Researcher: Which surface of the target does the binder cover? The target is SpoVG, a DNA-binding cell septation regulator from Eubacteriales.

Its sequence is: MQITRVKVRLIPDKPRLKGLSSITLDGDLTINDIKIIQSDGRFFAEFPKHQFAKKNHLEYIVPLNPKTRHMIEGAILQEYWRAITKERDAAIHAG

The starting nanobody is: QVQLQESGGGLVQAGGSLRLSCAASGSTSNILVMGWYRQAPGKEREFVATITSGGRITYADSVKGRFTISRDNAKNTVYLQMNSLKPEDTAVYYCAVLAPVSYGSRAYKTYWGQGTQVTVSS

In silico complex, binder last:
């Protein structure tokens, strides 16, 4: 299973929510609304939630093993780092 | 608790090549992302290249086609092969990793190396 596309949209002016992301798996399946959270210099990706799953103590979308989880989180946070740099460079040049 | 040691910087003529290395030690299980940033005098630190544990690579547009990042997961070491160097590549190059804050954690923290100077003379 491969991540074939990653998109990150930066969210301004929020204390913890820094972005929303989407990933495409094998060119066949997209997962939207994966949140990028920062707190106390720490970053994590928060997968989409659904009220029914939450009420039943289930994760709505969940990587089934640590290797898959790290592959997905790595791609998202890697793209977040790139997106921050790109937005900063554009702001500097635009004045 | 990750410690980073960079090497391979130096002085080189324009058009030349250098290879940077960065070895991670300490709590190195599940290092999620490894990469390189650089900071030229009077400028902000900028992204150069990153590579995930799964081999996904991203480059800054300014270095695409000239720089190659690679990673040895067994050694927790990231490399940057820099070819066709230009004076504008002159900067302090910092190794960076994104690693779990503690074993098994889903929260990640950025760790930085001390930096290695790369100087490209015309």
């Amino acid at each position: 299973m491969q991540i074939t596309r990653v998109k990150v949209r930066l969210i301004p002016d929020k204390p913890r929510l820094k972005g929303l992301s989407s990933i495409t798996l094998d060119g066949d399946l997209t997962i939207n609304d994966i949140k990028i959270i920062q707190s106390d210099g720490r970053f994590f990706a928060e997968f989409p939630k659904h009220q029914f799953a939450k009420k039943n103590h289930l994760e709505y979308i969940v990587p089934l093993n640590p290797k898959t989880r790290h592959m997905i989180e790595g791609a998202i946070l890697q793209e977040y780092w790139r997106a921050i740099t790109k937005e900063r460079d554009a702001a500097i040049h635009a004045g | 608790q990750v410690q980073l040691q960079e090497s391979g910087g130096g002085l080189v003529q324009a058009g030349g090549s250098l290879r940077l290395s960065c070895a991670a030690s300490g709590s190195t299980s599940n290092i999620l992302v490894m990469g390189w940033y650089r900071q030229a005098p009077g400028k902000e630190r900028e992204f150069v290249a990153t590579i995930t544990s799964g081999g996904r690579i991203t480059y800054a547009d300014s270095v695409k086609g000239r720089f190659t990042i690679s990673r040895d997961n067994a050694k927790n070491t990231v490399y940057l092969q820099m070819n066709s160097l230009k004076p504008e590549d002159t900067a302090v190059y910092y190794c960076a990793v994104l690693a779990p804050v503690s074993y098994g954690s889903r929260a990640y923290k950025t760790y930085w190396g001390q930096g290695t100077q790369v100087t490209v003379s015309s």

Modeller: It lies along a helix, from the target's Arg69 to Arg88, and reaches a neighbouring strand at Arg42 and Phe43. Numbering is sequential along each chain, with no antibody scheme. Every structure and change in binding here is a computed prediction, and none is measured.

Researcher: Call the best nanobody so far the baseline. Its Leu32, in CDR1, rests on the target's His70, Glu73 and Gly74, while its Val97, in CDR3, grazes target Trp81. So if I introduce tryptophan in place of Leu32 and leucine in place of Val97, does binding go down?

Modeller: Yes, predicted binding drops sharply, and no reliable pose emerges. Both side chains grow, so crowding is plausible, but neither replacement can be singled out.

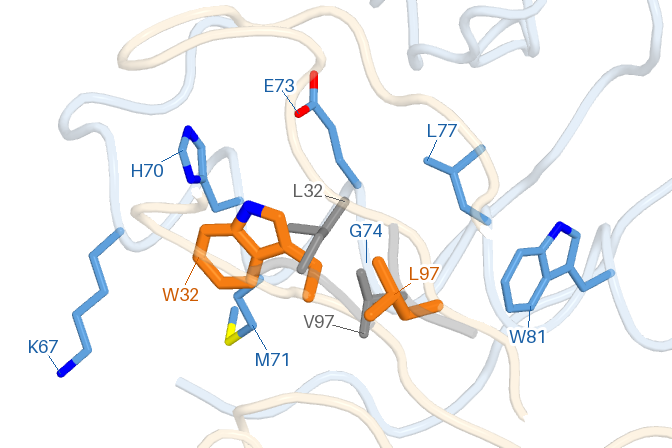
Tryptophan in place of Leu32 and leucine in place of Val97 near target His70, Glu73 and Trp81, with old side chains gray, new ones orange and target residues blue. These views use one predicted model apiece and draw its polar contacts as dashes; the text counts only contacts that most of the models share.

Researcher: The binder's Val33, in CDR1, touches target Gln78 and Trp81. Its Tyr108, in CDR3, pairs backbones with target Phe43, hydrogen-bonds to Glu73 and leans on Leu77. Summarise the consequence of asparagine in place of both.

Modeller: Greatly reduced binding is predicted, with no dependable placement. Small, polar asparagine probably covers these nonpolar surfaces poorly, at either position or both.

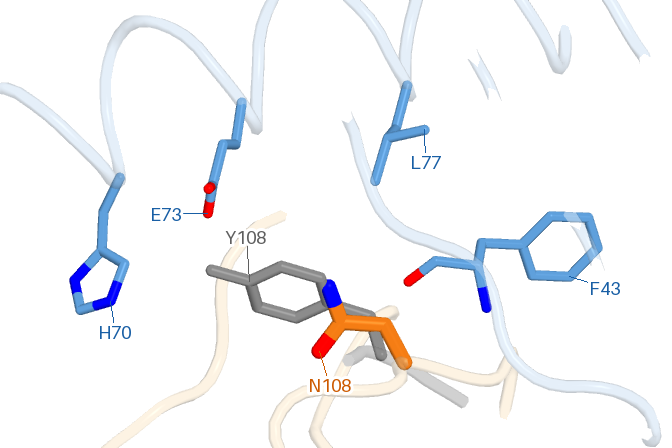
Asparagine in place of Tyr108, laid onto the earlier pose near target Phe43, Glu73 and Leu77.

Researcher: The binder's Arg56, in CDR2, hydrogen-bonds to the target's Ile3 backbone and lies against Val6, Ala75 and Gln78. Up, down or flat: how does glutamine in place of Arg56 affect binding?

Modeller: Far down, by prediction, and the binding geometry becomes uncertain. Glutamine may lack the reach or charge this site needs.

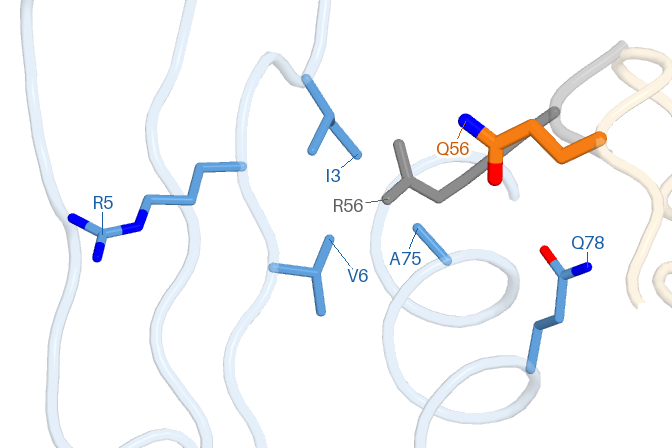
Glutamine in place of Arg56, near target Ile3, Val6 and Gln78.

Researcher: In CDR3, Leu98 covers target Leu77 and Trp81, and the binder's Thr110 meets that same tryptophan. Give a verdict on histidine in place of Leu98 with aspartate in place of Thr110: tighter, looser or the same?

Modeller: Much looser, as modelled, with no convincing complex. Burying polar or charged groups on this hydrophobic patch is probably costly, though the round cannot divide the blame.

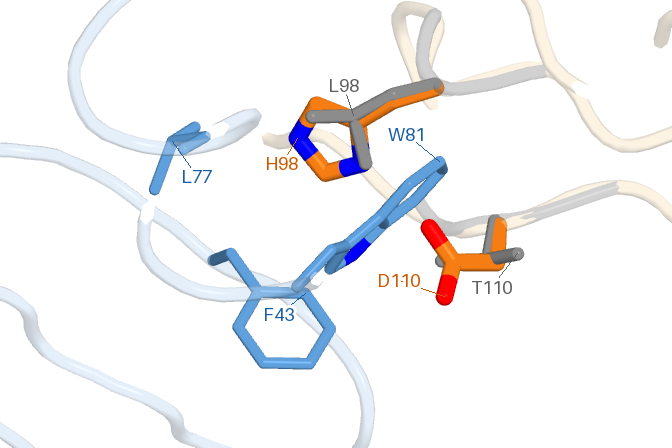
Histidine in place of Leu98 and aspartate in place of Thr110, laid onto the earlier pose near target Leu77 and Trp81.

Researcher: Thr52, in CDR2, sits against target Gly74 and Gln78. With glutamine in place of Thr52, how does the binder compare with the baseline?

Modeller: It is predicted to bind far worse, and its position is unresolved. Glycine lets a partner come very close to a helix, so a longer side chain may not fit.

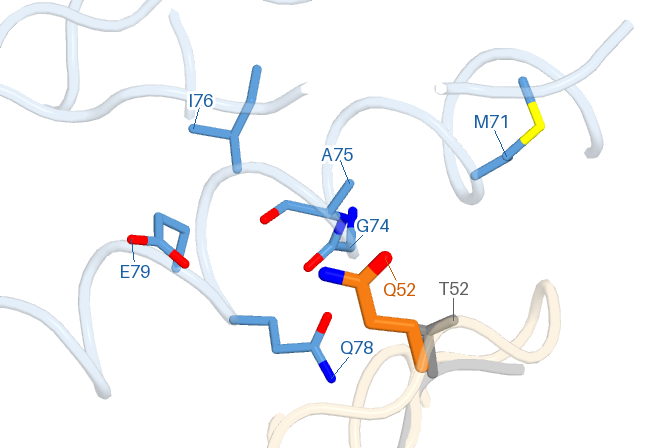
Glutamine in place of Thr52, laid onto the earlier pose near target Gly74 and Gln78.

Researcher: The binder's Val97 only brushes target Trp81. Would serine in place of Val97 make a stronger or a weaker candidate?

Modeller: Neither; it seems equivalent in the prediction and is not kept. Serine also just skims that tryptophan, suggesting a peripheral position. The binder's Arg106 gains a salt bridge to target Glu59, without evident benefit.

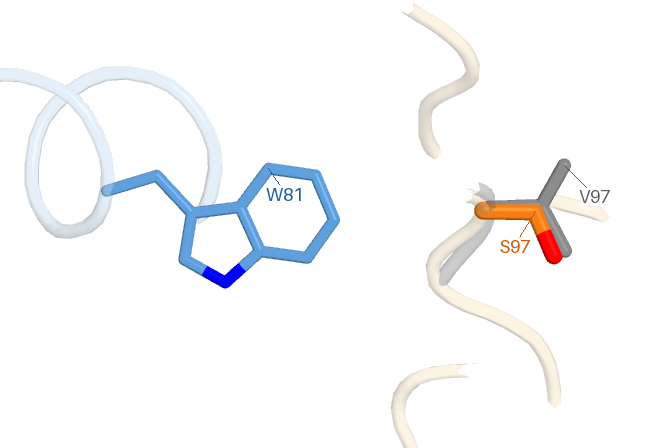
Serine in place of Val97, beside target Trp81.

Researcher: Back to the binder's Leu98, on target Leu77 and Trp81. If I introduce arginine in place of Leu98, does binding go down?

Modeller: Yes, computed binding falls steeply, leaving no trustworthy pose. This replacement stands alone, and suggests that the patch cannot accommodate a long, charged side chain.

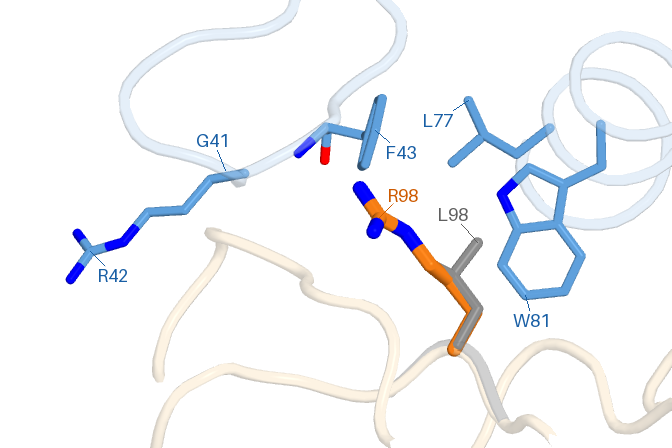
Arginine in place of Leu98, laid onto the earlier pose near target Phe43, Leu77 and Trp81.

Researcher: Now pair glutamate in place of Leu98, on that same patch, with lysine in place of Arg56, which reaches the target's Ile3 backbone. Summarise the consequence.

Modeller: Much reduced binding is expected, and no clear arrangement appears. Glutamate may bury a charge, while lysine keeps arginine's charge without its spread of hydrogen-bond donors. Either could be responsible.

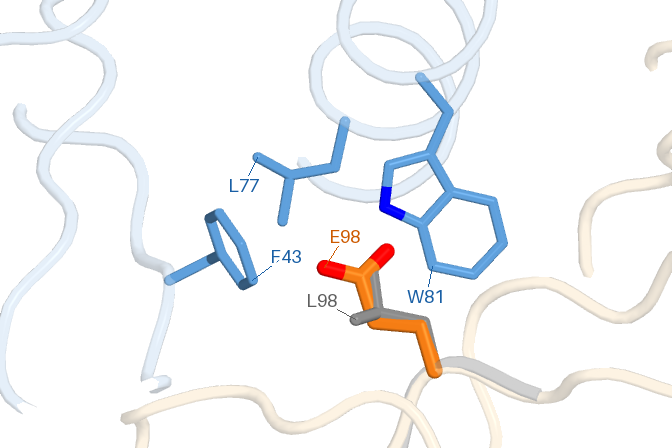
Glutamate in place of Leu98, laid onto the earlier pose near target Phe43, Leu77 and Trp81.

Researcher: The binder's Tyr108 links target Phe43 on the strand with Glu73 and Leu77 on the helix. Up, down or flat for arginine in place of Tyr108?

Modeller: Down, by a large predicted margin, with no credible pose. Arginine could in principle pair with the target's glutamate, but apparently cannot stand in for the ring and its hydroxyl.

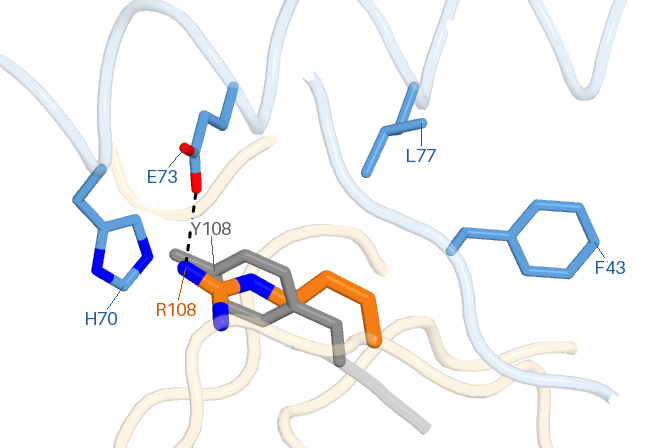
Arginine in place of Tyr108, near target Phe43, Glu73 and Leu77.

Researcher: The binder's Leu32 lies over target His70, Glu73 and Gly74. Your verdict on lysine in place of Leu32: tighter, looser or the same?

Modeller: Far looser in the prediction, and the complex is poorly defined. Despite the nearby acid, this spot probably prefers leucine's compact, nonpolar shape.

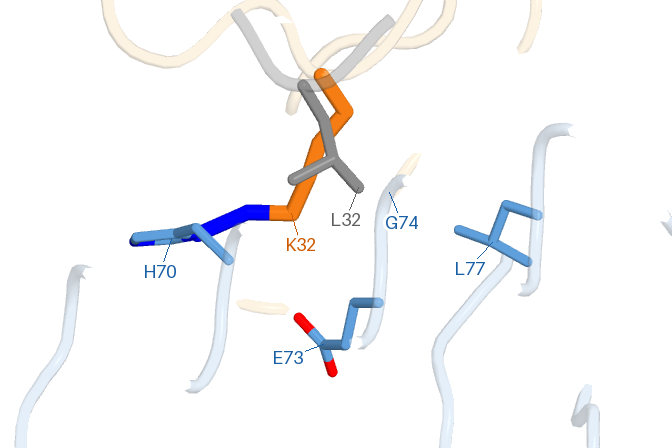
Lysine in place of Leu32, near target His70, Glu73 and Gly74.

Researcher: Arg106, in CDR3, forms a salt bridge with target Glu73 but also lies against the like-charged target Arg69. With glutamate in place of Arg106, how does the binder compare with the baseline?

Modeller: It is expected to bind much worse, and cannot be placed reliably. Reversing the charge might suit target Arg69, but likely turns the Glu73 attraction into repulsion.

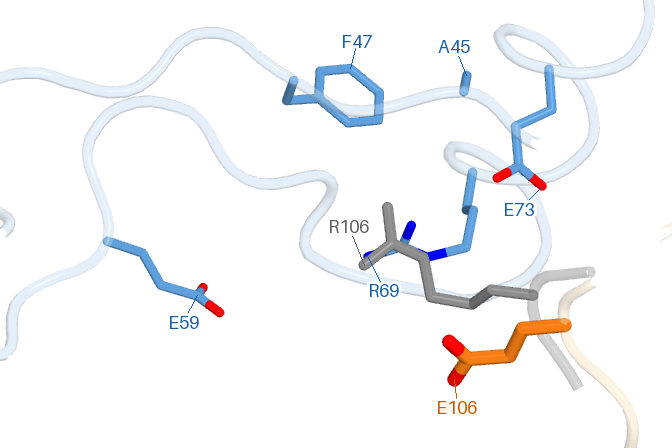
Glutamate in place of Arg106, near target Glu59, Arg69 and Glu73.

Researcher: Take lysine in place of Arg56, which contacts target Ile3 and Gln78, with arginine in place of Tyr108, which contacts target Phe43 and Glu73. A stronger or a weaker candidate?

Modeller: Much weaker, it seems from the prediction, with no settled pose. That arginine is already damaging alone, so the lysine's effect remains unknown. The baseline is still the starting nanobody.

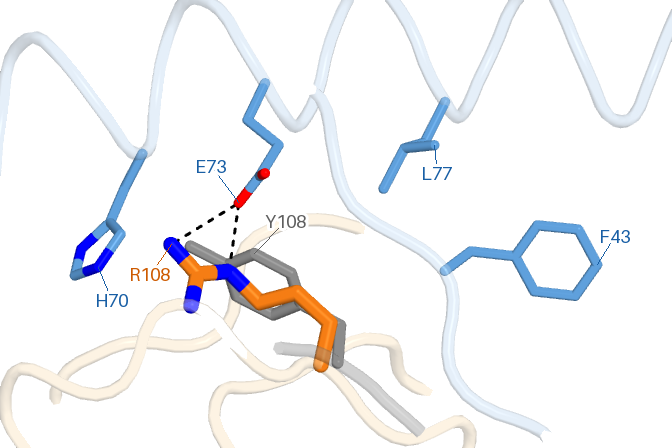
Arginine in place of Tyr108, with target Phe43, His70, Glu73 and Leu77.

Researcher: Thr58, in CDR2, rests on target Gln78 and Arg82. So if I introduce leucine in place of Thr58, does binding go down?

Modeller: No, predicted binding goes up, and this becomes the baseline. Leucine touches the same residues, and the binder's Arg56 gains a hydrogen bond to target Gln78. Glutamine and arginine have nonpolar stems beneath their polar tips, which leucine may cover better than threonine does.

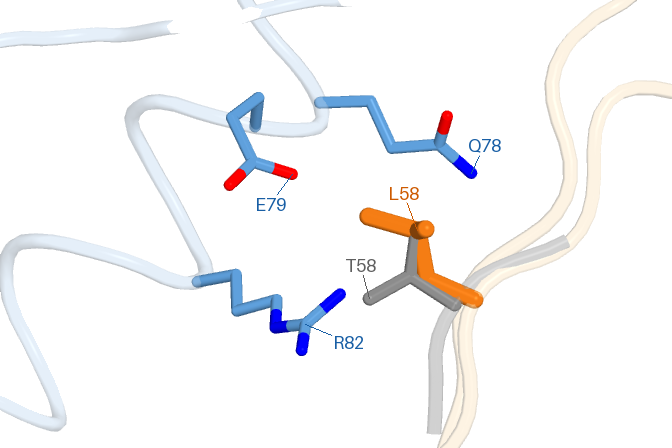
Leucine in place of Thr58, near target Gln78, Glu79 and Arg82.

Researcher: In this baseline, Tyr108 still bonds to target Phe43 and Glu73 and touches Leu77. Summarise the consequence of valine in place of Tyr108.

Modeller: Strongly reduced binding, as computed. Valine keeps the backbone bond and rests on target Phe43, but loses Glu73 and Leu77, while contacts shift elsewhere along the helix. It is probably too short to bridge strand and helix.

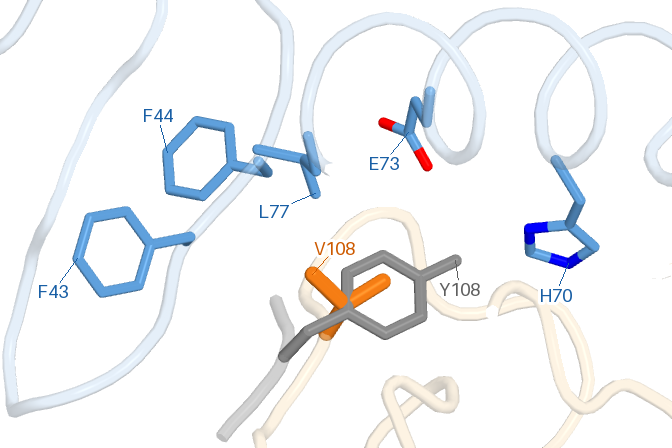
Valine in place of Tyr108, near target Phe43, Glu73 and Leu77.

Researcher: Tyr103, in CDR3, has no lasting contact with the target. Up, down or flat for proline in place of Tyr103?

Modeller: Flat, by prediction, so the baseline stays. Proline makes no consistent contact either, and the loop seems to tolerate its rigidity here.

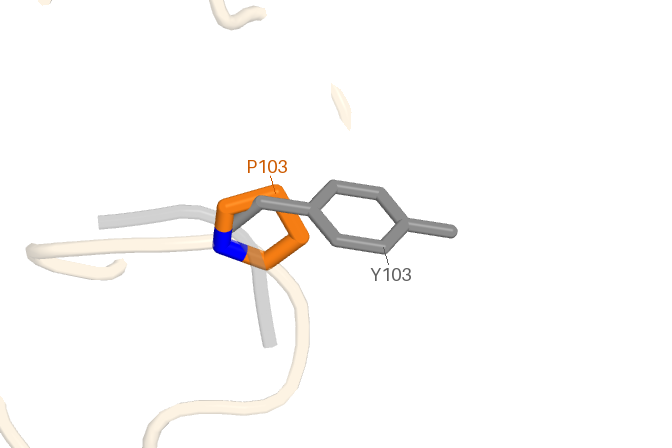
Proline in place of Tyr103, with no target residue close enough to draw.

Researcher: The binder's Val33 sits against target Gln78 and Trp81. Tighter, looser or the same with tryptophan in place of Val33?

Modeller: Much looser, as modelled, without a believable pose. The bulky ring likely overfills the space and holds the nanobody off the helix.

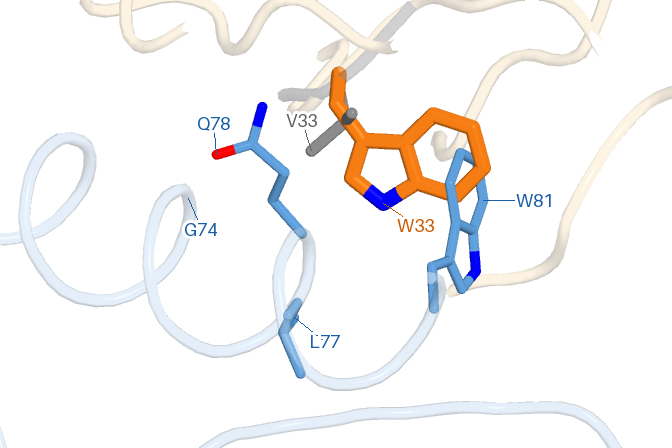
Tryptophan in place of Val33, laid onto the earlier pose near target Gln78 and Trp81.

Researcher: The binder's Tyr108 offers its hydroxyl to target Glu73. With glutamate in place of Tyr108, how does binding compare with the baseline?

Modeller: It is predicted to be far worse. Glutamate keeps the backbone bond to target Phe43 and touches Phe43 and Leu77, but puts a negative charge beside Glu73. Trading a hydrogen bond for repulsion is the likely cost.

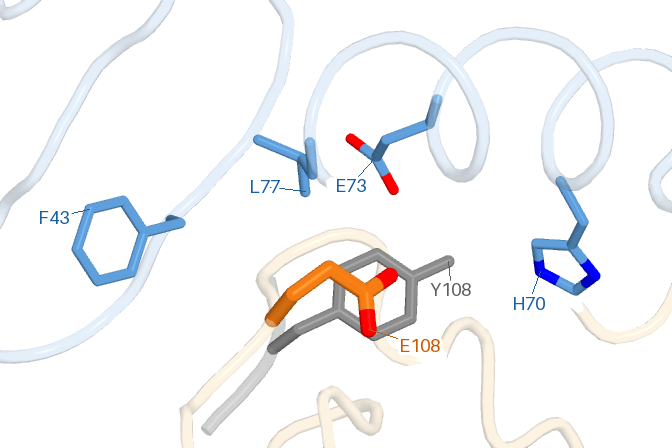
Glutamate in place of Tyr108, near target Phe43, Glu73 and Leu77.

Researcher: Thr50, in CDR2, hydrogen-bonds to target Gln78 and touches Trp81, while the binder's Arg106 lies against target Arg69. Would phenylalanine in place of Thr50 with tyrosine in place of Arg106 be stronger or weaker?

Modeller: Far weaker, the prediction suggests, with the placement in doubt. Phenylalanine adds bulk and removes a hydroxyl, and tyrosine removes a charge. Either might account for it.

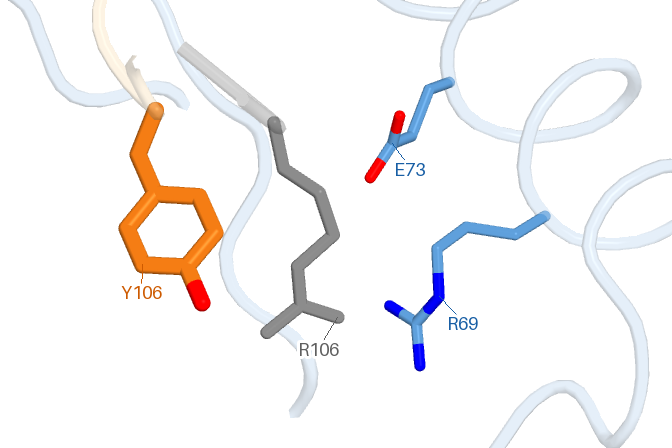
Tyrosine in place of Arg106, laid onto the earlier pose near target Arg69 and Glu73.

Researcher: In CDR3, Ala107 only skims target Arg42, Phe43 and Phe44, and the binder's Lys109 grazes target Gly41. If I introduce glutamate in place of Ala107 and glutamine in place of Lys109, does binding go down?

Modeller: No, modelled binding goes up, and both are kept. Glu107 forms a salt bridge with target Arg42 and lies against Phe44, while Gln109 only brushes target Gly41 and Arg42. The binder's Leu98 and Thr110 now reach target Phe43, and its Tyr37 meets target Trp81. Both replacements make the loop less positive near an arginine, which may help, but their contributions cannot be separated.

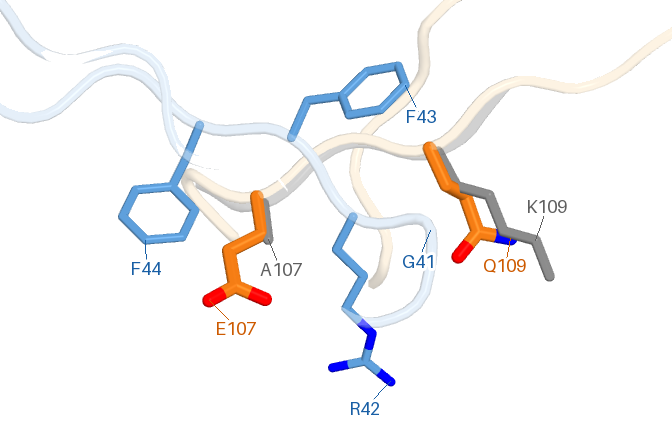
Glutamate in place of Ala107 and glutamine in place of Lys109, near target Gly41, Arg42 and Phe44.

Researcher: Which design is best overall?

Modeller: The one carrying Leu58, Glu107 and Gln109. It is predicted to bind far better than the start, with moderate confidence in its interface.

Its sequence is: QVQLQESGGGLVQAGGSLRLSCAASGSTSNILVMGWYRQAPGKEREFVATITSGGRILYADSVKGRFTISRDNAKNTVYLQMNSLKPEDTAVYYCAVLAPVSYGSREYQTYWGQGTQVTVSS

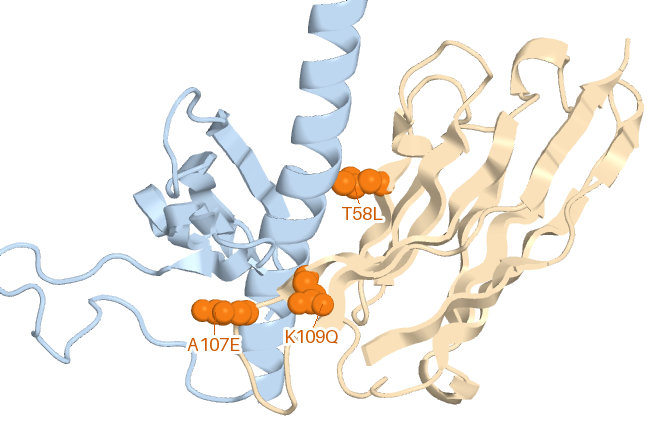
The whole final complex, with the target pale blue, the binder pale orange and side chains that differ from the start as orange spheres.

Researcher: What does this target want from a binder?

Modeller: The predictions favor a close fit along the target helix around Gly74, Leu77, Gln78 and Trp81. The binder supplies it with nonpolar Leu32, Val33 and Leu98, small Thr50 and Thr52, long, hydrogen-bonding Arg56, and Leu58 over the stems of polar side chains.

In CDR3, they favor Tyr108 spanning target Phe43 and Glu73, positive Arg106 near that glutamate, and Glu107 together with Gln109 beside target Arg42. Binder positions 97 and 103 tolerate serine and proline respectively, without gain.

They argue against extra bulk at binder positions 33 and 52, charge at 32 and 98, glutamine at 56, charge reversal at 106, and giving up the tyrosine at 108.